# Substitutions in a nanobody against an Lrp/AsnC family transcriptional regulator

The target is an Lrp/AsnC family transcriptional regulator from *Pseudonocardia*.

Target sequence: MTGLPVAEVSKAIAEWEASGAIRRYKAVIDWDAVDDDPTSEIVIAFIDVSLAPARGVGFDDVAARIARFDEVRSVHLVSGGHDLRCTVTGRSIRAVSDFVSQKLSTIDRVRATATYFVLKTYKRDGDSFTPAEQDHRLPVTP

Starting nanobody, numbered sequentially along the chain: QVQLQESGGGLVQAGGSLRLSCAASGNTVSKYSFGWYRQAPGKEREFVAAILINGKTSYADSVKGRFTISRDNAKNTVYLQMNSLKPEDTAVYYCASFSPFYWGQGTQVTVSS

A model of the two together, with the target as the first chain:
């Protein structure tokens, strides 16, 4: 990365950990390679949330409320002003559907939702997820 | 907006079978995910089954092994095959889309003992 001595890099990492700039460490997991149980699945969905306008109140209160649900992996205010995009996980399509109907849609300011179930993940957060038959091939840049 | 029209409901004796149909507007069944929900008298609407665009399905525990969701892209129709019907399956059955989330008008299924 920099050509700096290891001691200087280690000090920078320690400073970032102490300040909270590094929030945590986590593994990147290919769940298709780990969970082979056909009775158990991890379902990912993107949910667009349309909010009713509210005077003097921005989106932060609703977004924070949505972000507190354990099912919710991310919440973003997206361009176009008043709409949020969420990523949600569950153990089944039913679990995601129940979250939408019982928790998300019951929030007063939530006017409408649209759920897009993830059918396959090719790349996420910069990490590629490839089928096993690609083990013998190097990634091809355009 | 997607319009959804359910049909095929009716009265059936316990142990019997029915097939519900959901006709969708706009040549949409091949492009979107759909589901079935039901609402029994005095109860909240509950999930029954879903089918994703790639054919993956999911079912409520109470209907697994008895109900099958399917689709026919040429007819732009989603189906719910209901076998081994029980009185507790009595409900209004709704076809739903997920993107955006809409319900059909519903079709009544009544299972007599």
């Amino acid at each position: 990365m920099t050509g700096l001595p290891v001691a200087e890099v280690s000090k920078a990492i320690a400073e970032w950990e102490a300040s909270g700039a590094i929030r945590r460490y986590k593994a990147v997991i290919d769940w298709d390679a780990v969970d082979d149980d056909p009775t158990s699945e991890i379902v990912i969905a993107f949910i667009d949330v349309s909010l009713a306008p509210a005077r003097g109140v921005g989106f932060d209160d609703v977004a924070a409320r949505i972000a507190r649900f354990d099912e919710v992996r991310s919440v973003h205010l997206v361009s176009g002003g008043h709409d949020l995009r969420c990523t949600v996980t569950g153990r089944s399509i039913r679990a995601v559907s129940d979250f939408v109907s019982q928790k998300l849609s019951t929030i007063d300011r939530v006017r409408a939702t649209a759920t897009y179930f993830v059918l396959k993940t090719y790349k996420r957060d910069g990490d590629s997820f490839t089928p096993a038959e690609q083990d013998h091939r190097l990634p091809v840049t355009p | 907006q997607v319009q959804l029209q359910e049909s095929g409901g009716g009265l059936v004796q316990a142990g019997g079978s029915l097939r519900l149909s959901c006709a969708a507007s706009g040549n949409t069944v091949s492009k979107y995910s759909f589901g079935w929900y039901r609402q029994a008298p005095g109860k909240e609407r509950e999930f029954v089954a879903a089918i994703l665009i790639n054919g993956k399905t999911s079912y409520a525990d109470s209907v697994k092994g008895r109900f099958t969701i399917s689709r026919d892209n040429a007819k732009n129709t989603v189906y719910l095959q209901m076998n081994s019907l029980k009185p507790e399956d009595t409900a209004v059955y709704y076809c739903a889309s997920f993107s955006p989330f809409y319900w059909g008008q519903g079709t009544q299924v009544t299972v007599s003992s």

All structures and binding effects described here are computed, not measured.

## 1. Phe98 and Phe101

The first candidate carries two substitutions in CDR3: arginine in place of Phe98 and tyrosine in place of Phe101. In the starting design, Phe98 pairs backbone to backbone with the target's Thr115 and rests its ring on the target's Phe117. Phe101 forms a backbone-to-backbone hydrogen bond with the target's Thr113.

The candidate ranks worse, so the starting design remains the parent. The model does not place the altered complex reliably, and no new contacts can be read from it. A charged arginine is probably a poor replacement for an aromatic ring beside Phe117, but the pair does not show which substitution does the harm.

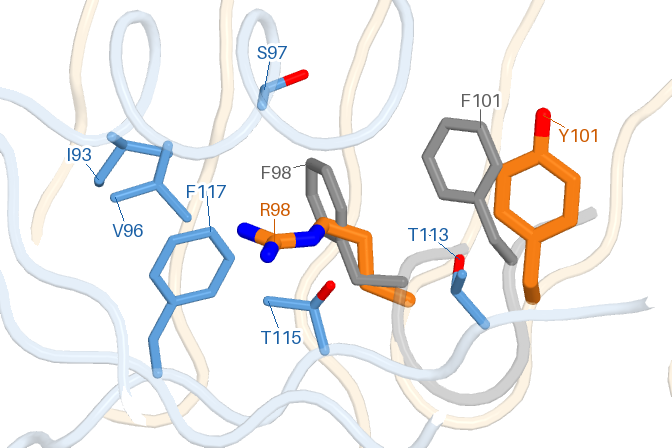
Arginine in place of Phe98 and tyrosine in place of Phe101, laid onto the earlier design's pose, near target residues Ser97, Thr113, Thr115 and Phe117 (old side chains gray, new ones orange, target blue). Dashes in these pictures mark polar contacts in a single prediction; a bond that most other predictions lack is treated as absent in the text.

## 2. Ser33

This candidate has threonine in place of Ser33, in CDR1. The serine has no steady contact with the target.

The candidate ranks far better and becomes the new parent. Thr33 now touches the target's Phe117, and the binder's framework residue Tyr37 gains hydrogen bonds to Asp98 and to the backbone of Ser97 and Asp98. The binder's Phe98 gives up its contact with Phe117. Threonine's extra methyl group likely supplies the nonpolar surface that serine lacks.

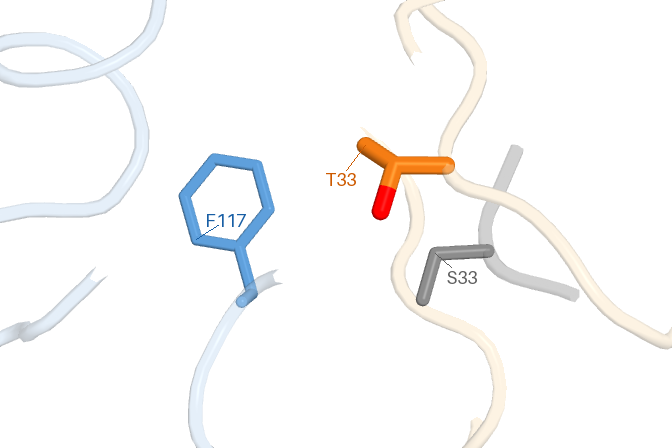
Threonine in place of Ser33, with the target's Phe117.

## 3. Phe101

Here valine stands in place of Phe101, in CDR3. In the current parent, the phenylalanine lies against the target's Val100, Ser101 and Ser105, and its backbone still pairs with that of Thr113.

Ranked far worse, the candidate is dropped and the parent stands. The prediction gives no dependable arrangement for the complex. Valine is also nonpolar, so the loss probably reflects its smaller size: it cannot cover the surface that the phenyl ring covers.

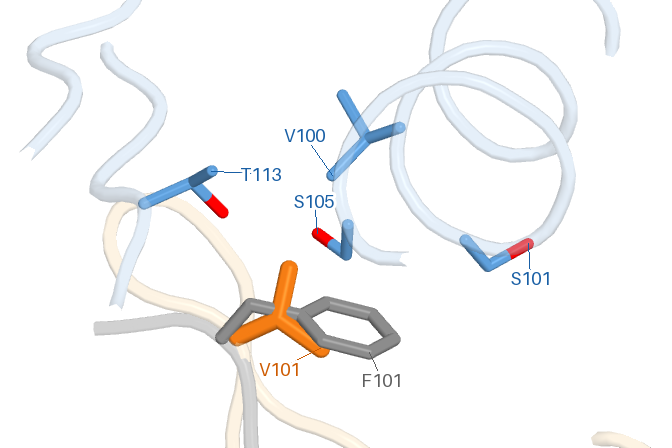
Valine in place of Phe101, laid onto the earlier design's pose, with target residues Val100, Ser101, Ser105 and Thr113.

## 4. Ile53 and Phe98

Two substitutions arrive together: leucine in place of Ile53, in CDR2, and histidine in place of Phe98, in CDR3. Ile53 sits against the target's Leu119. Phe98 touches Ser97, Val100 and Thr115 of the target and keeps its backbone pairing with Thr115.

The candidate ranks far worse, and the parent is unchanged. Its modelled pose is too uncertain to interpret. Histidine is more polar than phenylalanine and may suit the contact with Val100 less well, though the effect of leucine at position 53 cannot be separated out.

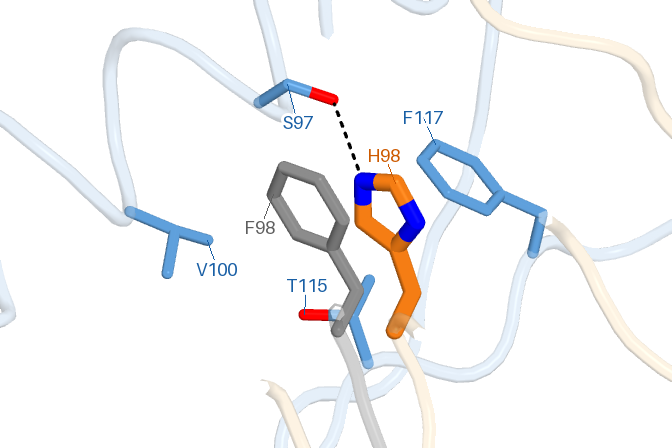
Histidine in place of Phe98, with target residues Ser97, Val100, Thr115 and Phe117.

## 5. Phe101

Position 101 changes again, this time to aspartate in place of Phe101. The parent's ring covers Val100, Ser101 and Ser105 on the target, beside the backbone pairing with Thr113.

This candidate also ranks far worse and is not carried forward. No trustworthy pose emerges. Aspartate is both smaller than phenylalanine and negatively charged, so it likely forfeits the nonpolar contact with Val100.

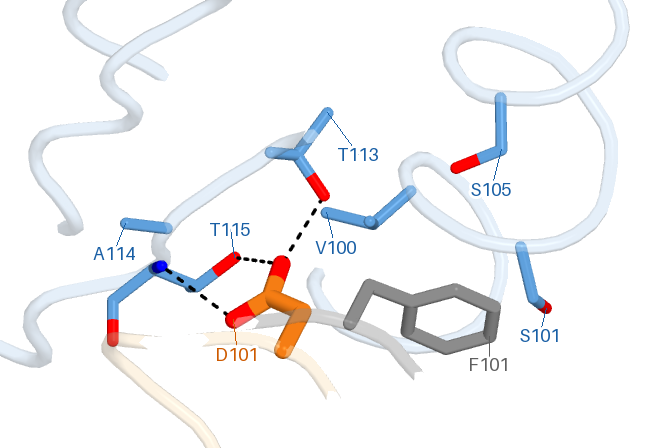
Aspartate in place of Phe101, with target residues Val100, Ser101, Ser105 and Thr113.

## 6. Lys56 and Ser58

Both substitutions fall in CDR2: valine in place of Lys56 and tryptophan in place of Ser58. Lys56 forms a salt bridge with the target's Glu41 and also touches Ile93. Ser58 makes a small contact with Ile93.

The parent is kept, since the candidate ranks far worse. The complex loses a confidently modelled arrangement. Valine has no charge with which to answer Glu41, a plausible part of the loss, but the bulky tryptophan may contribute as much.

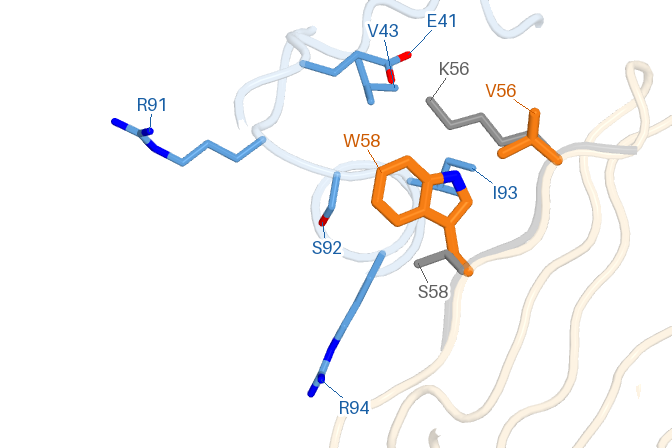
Valine in place of Lys56 and tryptophan in place of Ser58, laid onto the earlier design's pose, near target residues Glu41, Ile93 and Arg94.

## 7. Ile53 and Lys56

The next candidate pairs proline in place of Ile53 with arginine in place of Lys56, both in CDR2. Ile53 lies against the target's Leu119, while Lys56 bridges to Glu41 and touches Ile93.

It ranks better, and both substitutions pass into the new parent. Pro53 still meets Leu119; Arg56 still pairs with Glu41 and touches Ile93. Arginine retains the positive charge, which fits the preserved salt bridge, but the contacts do not explain the gain or show which substitution brings it.

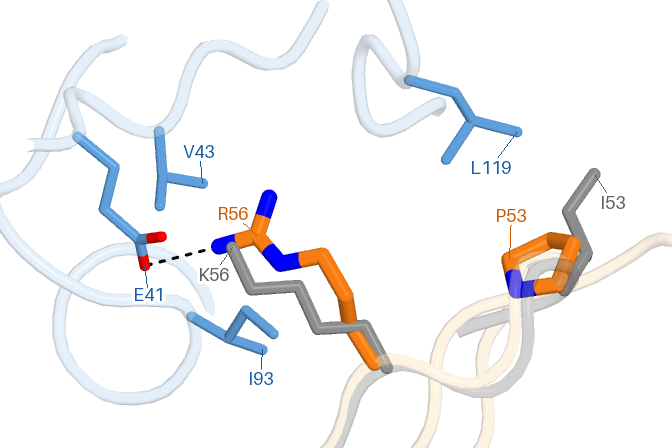
Proline in place of Ile53 and arginine in place of Lys56, with target residues Glu41, Val43, Ile93 and Leu119.

## 8. Phe98

Glycine in place of Phe98 is the sole substitution here. The phenylalanine, in CDR3, reaches the target's Ser97, Val100 and Thr115 with its side chain and pairs with Thr115 through its backbone.

The candidate ranks far worse, leaving the parent in place. Gly98 preserves the backbone pairing with Thr115, but the side-chain contacts vanish, and the binder's Tyr37 loses hydrogen bonds to Ser97 and Asp98. The backbone pairing alone thus seems insufficient, probably because glycine has no side chain to fill the ring's place.

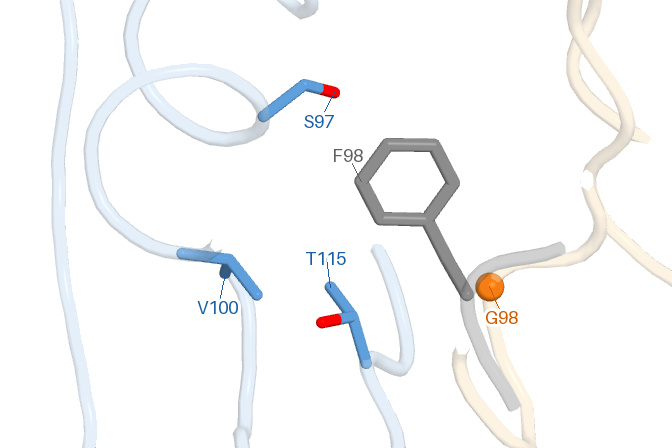
Glycine in place of Phe98, with target residues Ser97, Val100 and Thr115.

## 9. Phe98 and Pro100

This candidate combines methionine in place of Phe98 with arginine in place of Pro100, both in CDR3. Phe98 has the contacts with Ser97, Val100 and Thr115 described above; Pro100 only grazes the target's Thr113 and Ala114.

It ranks far worse and is set aside. The predicted complex cannot be placed with confidence. Methionine is nonpolar but lacks an aromatic ring, which may matter at position 98; the charged arginine could equally be at fault.

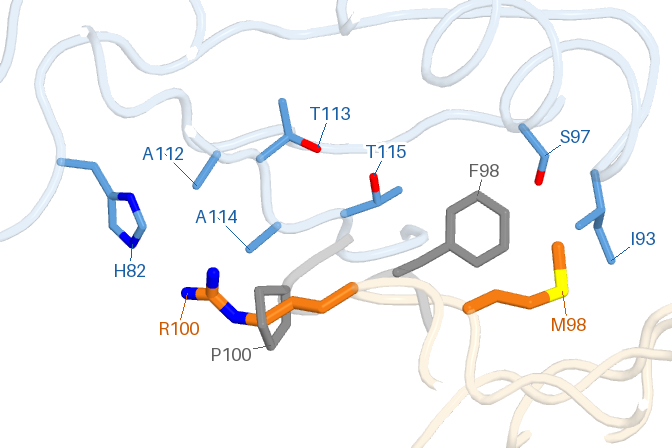
Methionine in place of Phe98 and arginine in place of Pro100, near target residues Ser97, Thr113, Ala114 and Thr115.

## 10. Arg56 and Ser99

Tyrosine in place of Arg56, in CDR2, is joined by aspartate in place of Ser99, in CDR3. Arg56 holds the salt bridge with Glu41 and touches Ile93. Ser99 hydrogen-bonds to the backbone of the target's Thr115 and sits against Tyr116.

The result ranks far worse, so the parent persists. Tyr56 keeps the Ile93 contact without the salt bridge. Asp99 touches Ala114 and Tyr116 but loses the hydrogen bond to Thr115. Elsewhere, the binder's Phe98 gains contact with Phe117, while Tyr37 loses hydrogen bonds to Ser97, Asp98 and Ser101. Losing the positive charge opposite Glu41 is one likely cost, though the two substitutions are not separated.

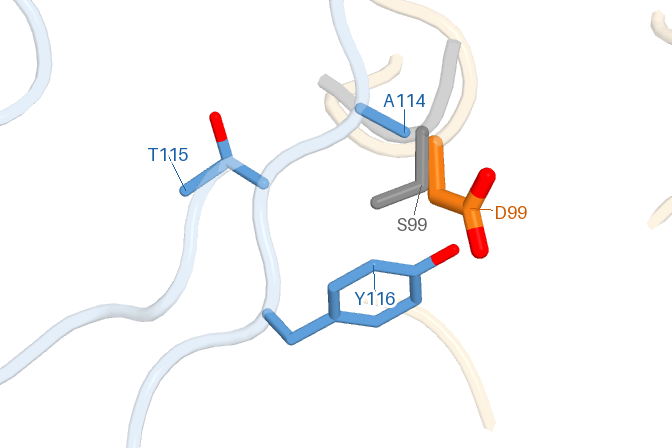
Aspartate in place of Ser99, with target residues Ala114, Thr115 and Tyr116.

## 11. Ser58 and Phe98

Tryptophan in place of Ser58, in CDR2, is combined with glutamine in place of Phe98, in CDR3. Ser58 touches Ile93 of the target; Phe98 covers Ser97, Val100 and Thr115 and pairs with the backbone of Thr115.

Again the candidate ranks far worse, and the parent is retained. The model offers no pose firm enough to read. Glutamine's polar side chain is likely a weak substitute for a phenyl ring against Val100, but tryptophan's bulk at position 58 may also contribute.

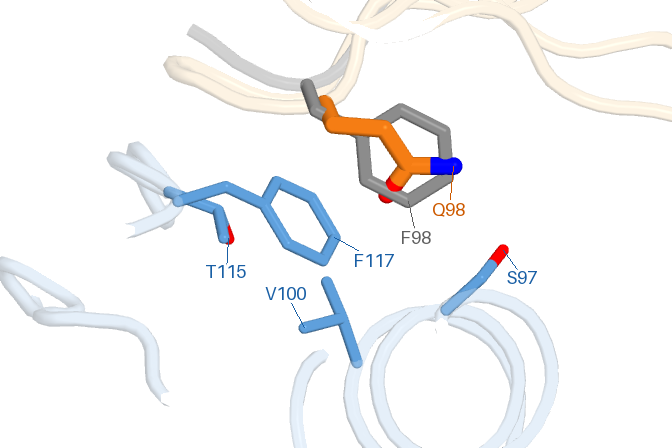
Glutamine in place of Phe98, laid onto the earlier design's pose, with target residues Ser97, Val100, Thr115 and Phe117.

## 12. Tyr32 and Ser58

Asparagine in place of Tyr32, in CDR1, accompanies aspartate in place of Ser58, in CDR2. Tyr32 lies at the edge of the interface with slight contact to the target's Tyr116, and Ser58 touches Ile93.

The candidate ranks better and becomes the parent, with both substitutions carried forward. Asn32 has no steady contact. Asp58 still touches Ile93 and now hydrogen-bonds to the backbone of Ile93 and Arg94. These added polar contacts may account for the gain, although the contribution of Asn32 is not isolated.

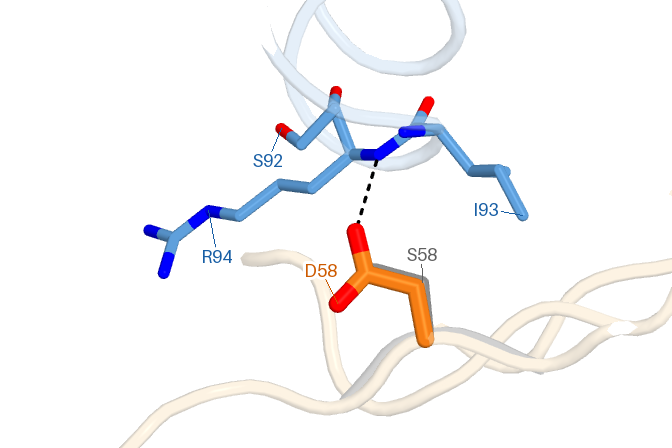
Aspartate in place of Ser58, with target residues Ser92, Ile93 and Arg94.

## 13. Pro53 and Asp58

Isoleucine enters CDR2 twice, in place of Pro53 and in place of Asp58. Pro53 rests on the target's Leu119. Asp58 bonds to the backbone of Ile93 and Arg94 and touches Ile93.

This candidate ranks far worse and does not replace the parent. Its pose is unresolved. Isoleucine's side chain cannot form the hydrogen bonds that aspartate makes, a likely contributor, but the change at position 53 shares the uncertainty.

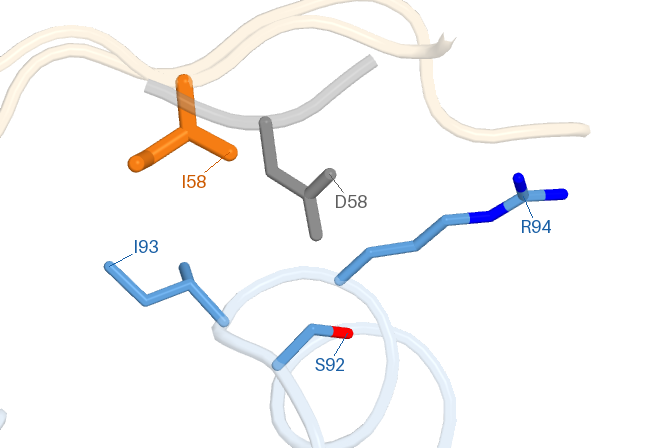
Isoleucine in place of Asp58, with target residues Ser92, Ile93 and Arg94.

## 14. Asp58 and Ser99

The substitutions are asparagine in place of Asp58, in CDR2, and arginine in place of Ser99, in CDR3. Asp58 makes the backbone hydrogen bonds to Ile93 and Arg94. In this parent, Ser99 hydrogen-bonds to the target's Tyr116 and sits against it.

The pair ranks far worse, and the parent stays. No reliable binding arrangement is predicted. Asparagine is polar but uncharged, so aspartate's negative charge may matter near Arg94; the much larger, charged arginine at position 99 is an equally possible cause.

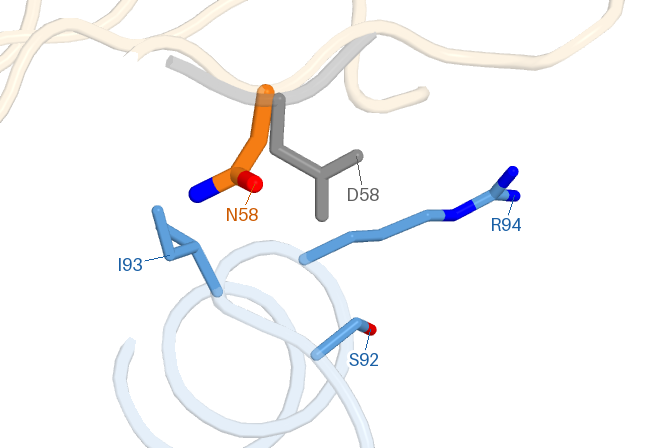
Asparagine in place of Asp58, laid onto the earlier design's pose, with target residues Ser92, Ile93 and Arg94.

## 15. Leu52 and Asp58

Tryptophan in place of Leu52 and phenylalanine in place of Asp58 both alter CDR2. Leu52 nestles among the target's Ile93, Phe117 and Leu119, while Asp58 has its hydrogen bonds to the backbone of Ile93 and Arg94.

The candidate ranks far worse and is not adopted. The modelled complex has no settled pose. Phenylalanine cannot replace aspartate's side-chain hydrogen bonds, and tryptophan may be too large for leucine's place; the two effects remain entangled.

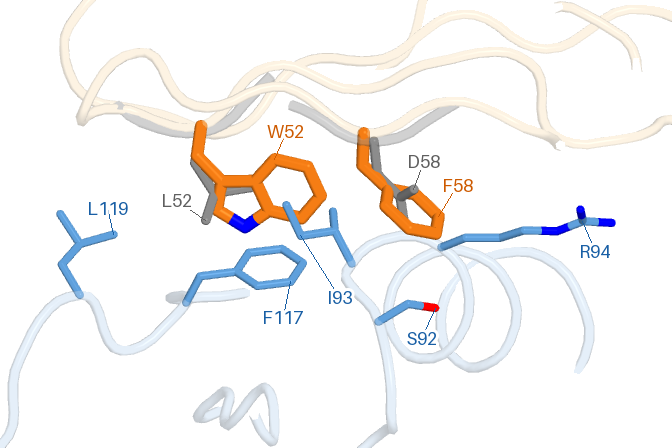
Tryptophan in place of Leu52 and phenylalanine in place of Asp58, laid onto the earlier design's pose, with target residues Ile93, Arg94, Phe117 and Leu119.

## The resulting design

The overall best is the parent from the twelfth candidate, with Asn32, Thr33, Pro53, Arg56 and Asp58. It ranks far better than the starting design, and its interface is predicted with confidence.

Final sequence: QVQLQESGGGLVQAGGSLRLSCAASGNTVSKNTFGWYRQAPGKEREFVAAILPNGRTDYADSVKGRFTISRDNAKNTVYLQMNSLKPEDTAVYYCASFSPFYWGQGTQVTVSS

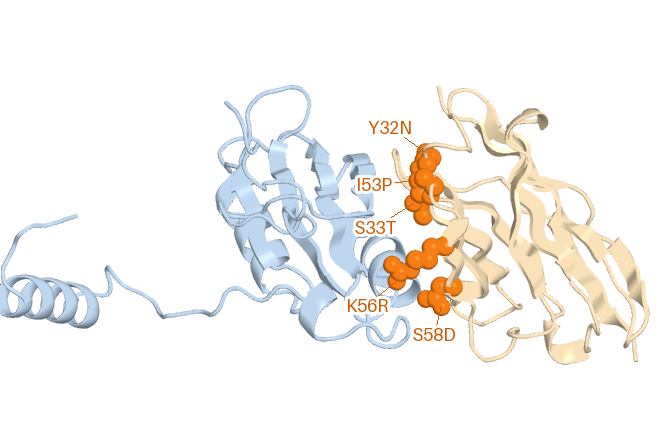
The whole final complex, with the target pale blue, the binder pale orange and the side chains that differ from the start shown as orange spheres.

## What this target wants from a binder

The predictions favor aromatic side chains at positions 98 and 101. Glycine at 98, and valine or aspartate at 101, each rank far worse alone. The other replacements at these positions also lose, though in pairs. Backbone pairing with Thr115 and Thr113 helps frame CDR3 but does not appear to suffice.

In CDR1, threonine at position 33 is favored over serine, a clear result because it was tested alone. In CDR2, a positive charge at position 56 suits Glu41, and aspartate at 58 suits the exposed backbone of Ile93 and Arg94. Leucine at 52 fits the nonpolar group of Ile93, Phe117 and Leu119. Support for these three is less certain, since every test there included a second substitution. Proline at 53 is compatible with Leu119, but its own advantage is unproven.

Tyr37 and Phe47 also contact the target, around Ser97 and Arg94, and are best preserved for want of tests. The predictions advise against shrinking or charging the CDR3 aromatics, and suggest caution with neutral residues at 56, bulky or nonpolar ones at 58, and charged replacements for Ser99.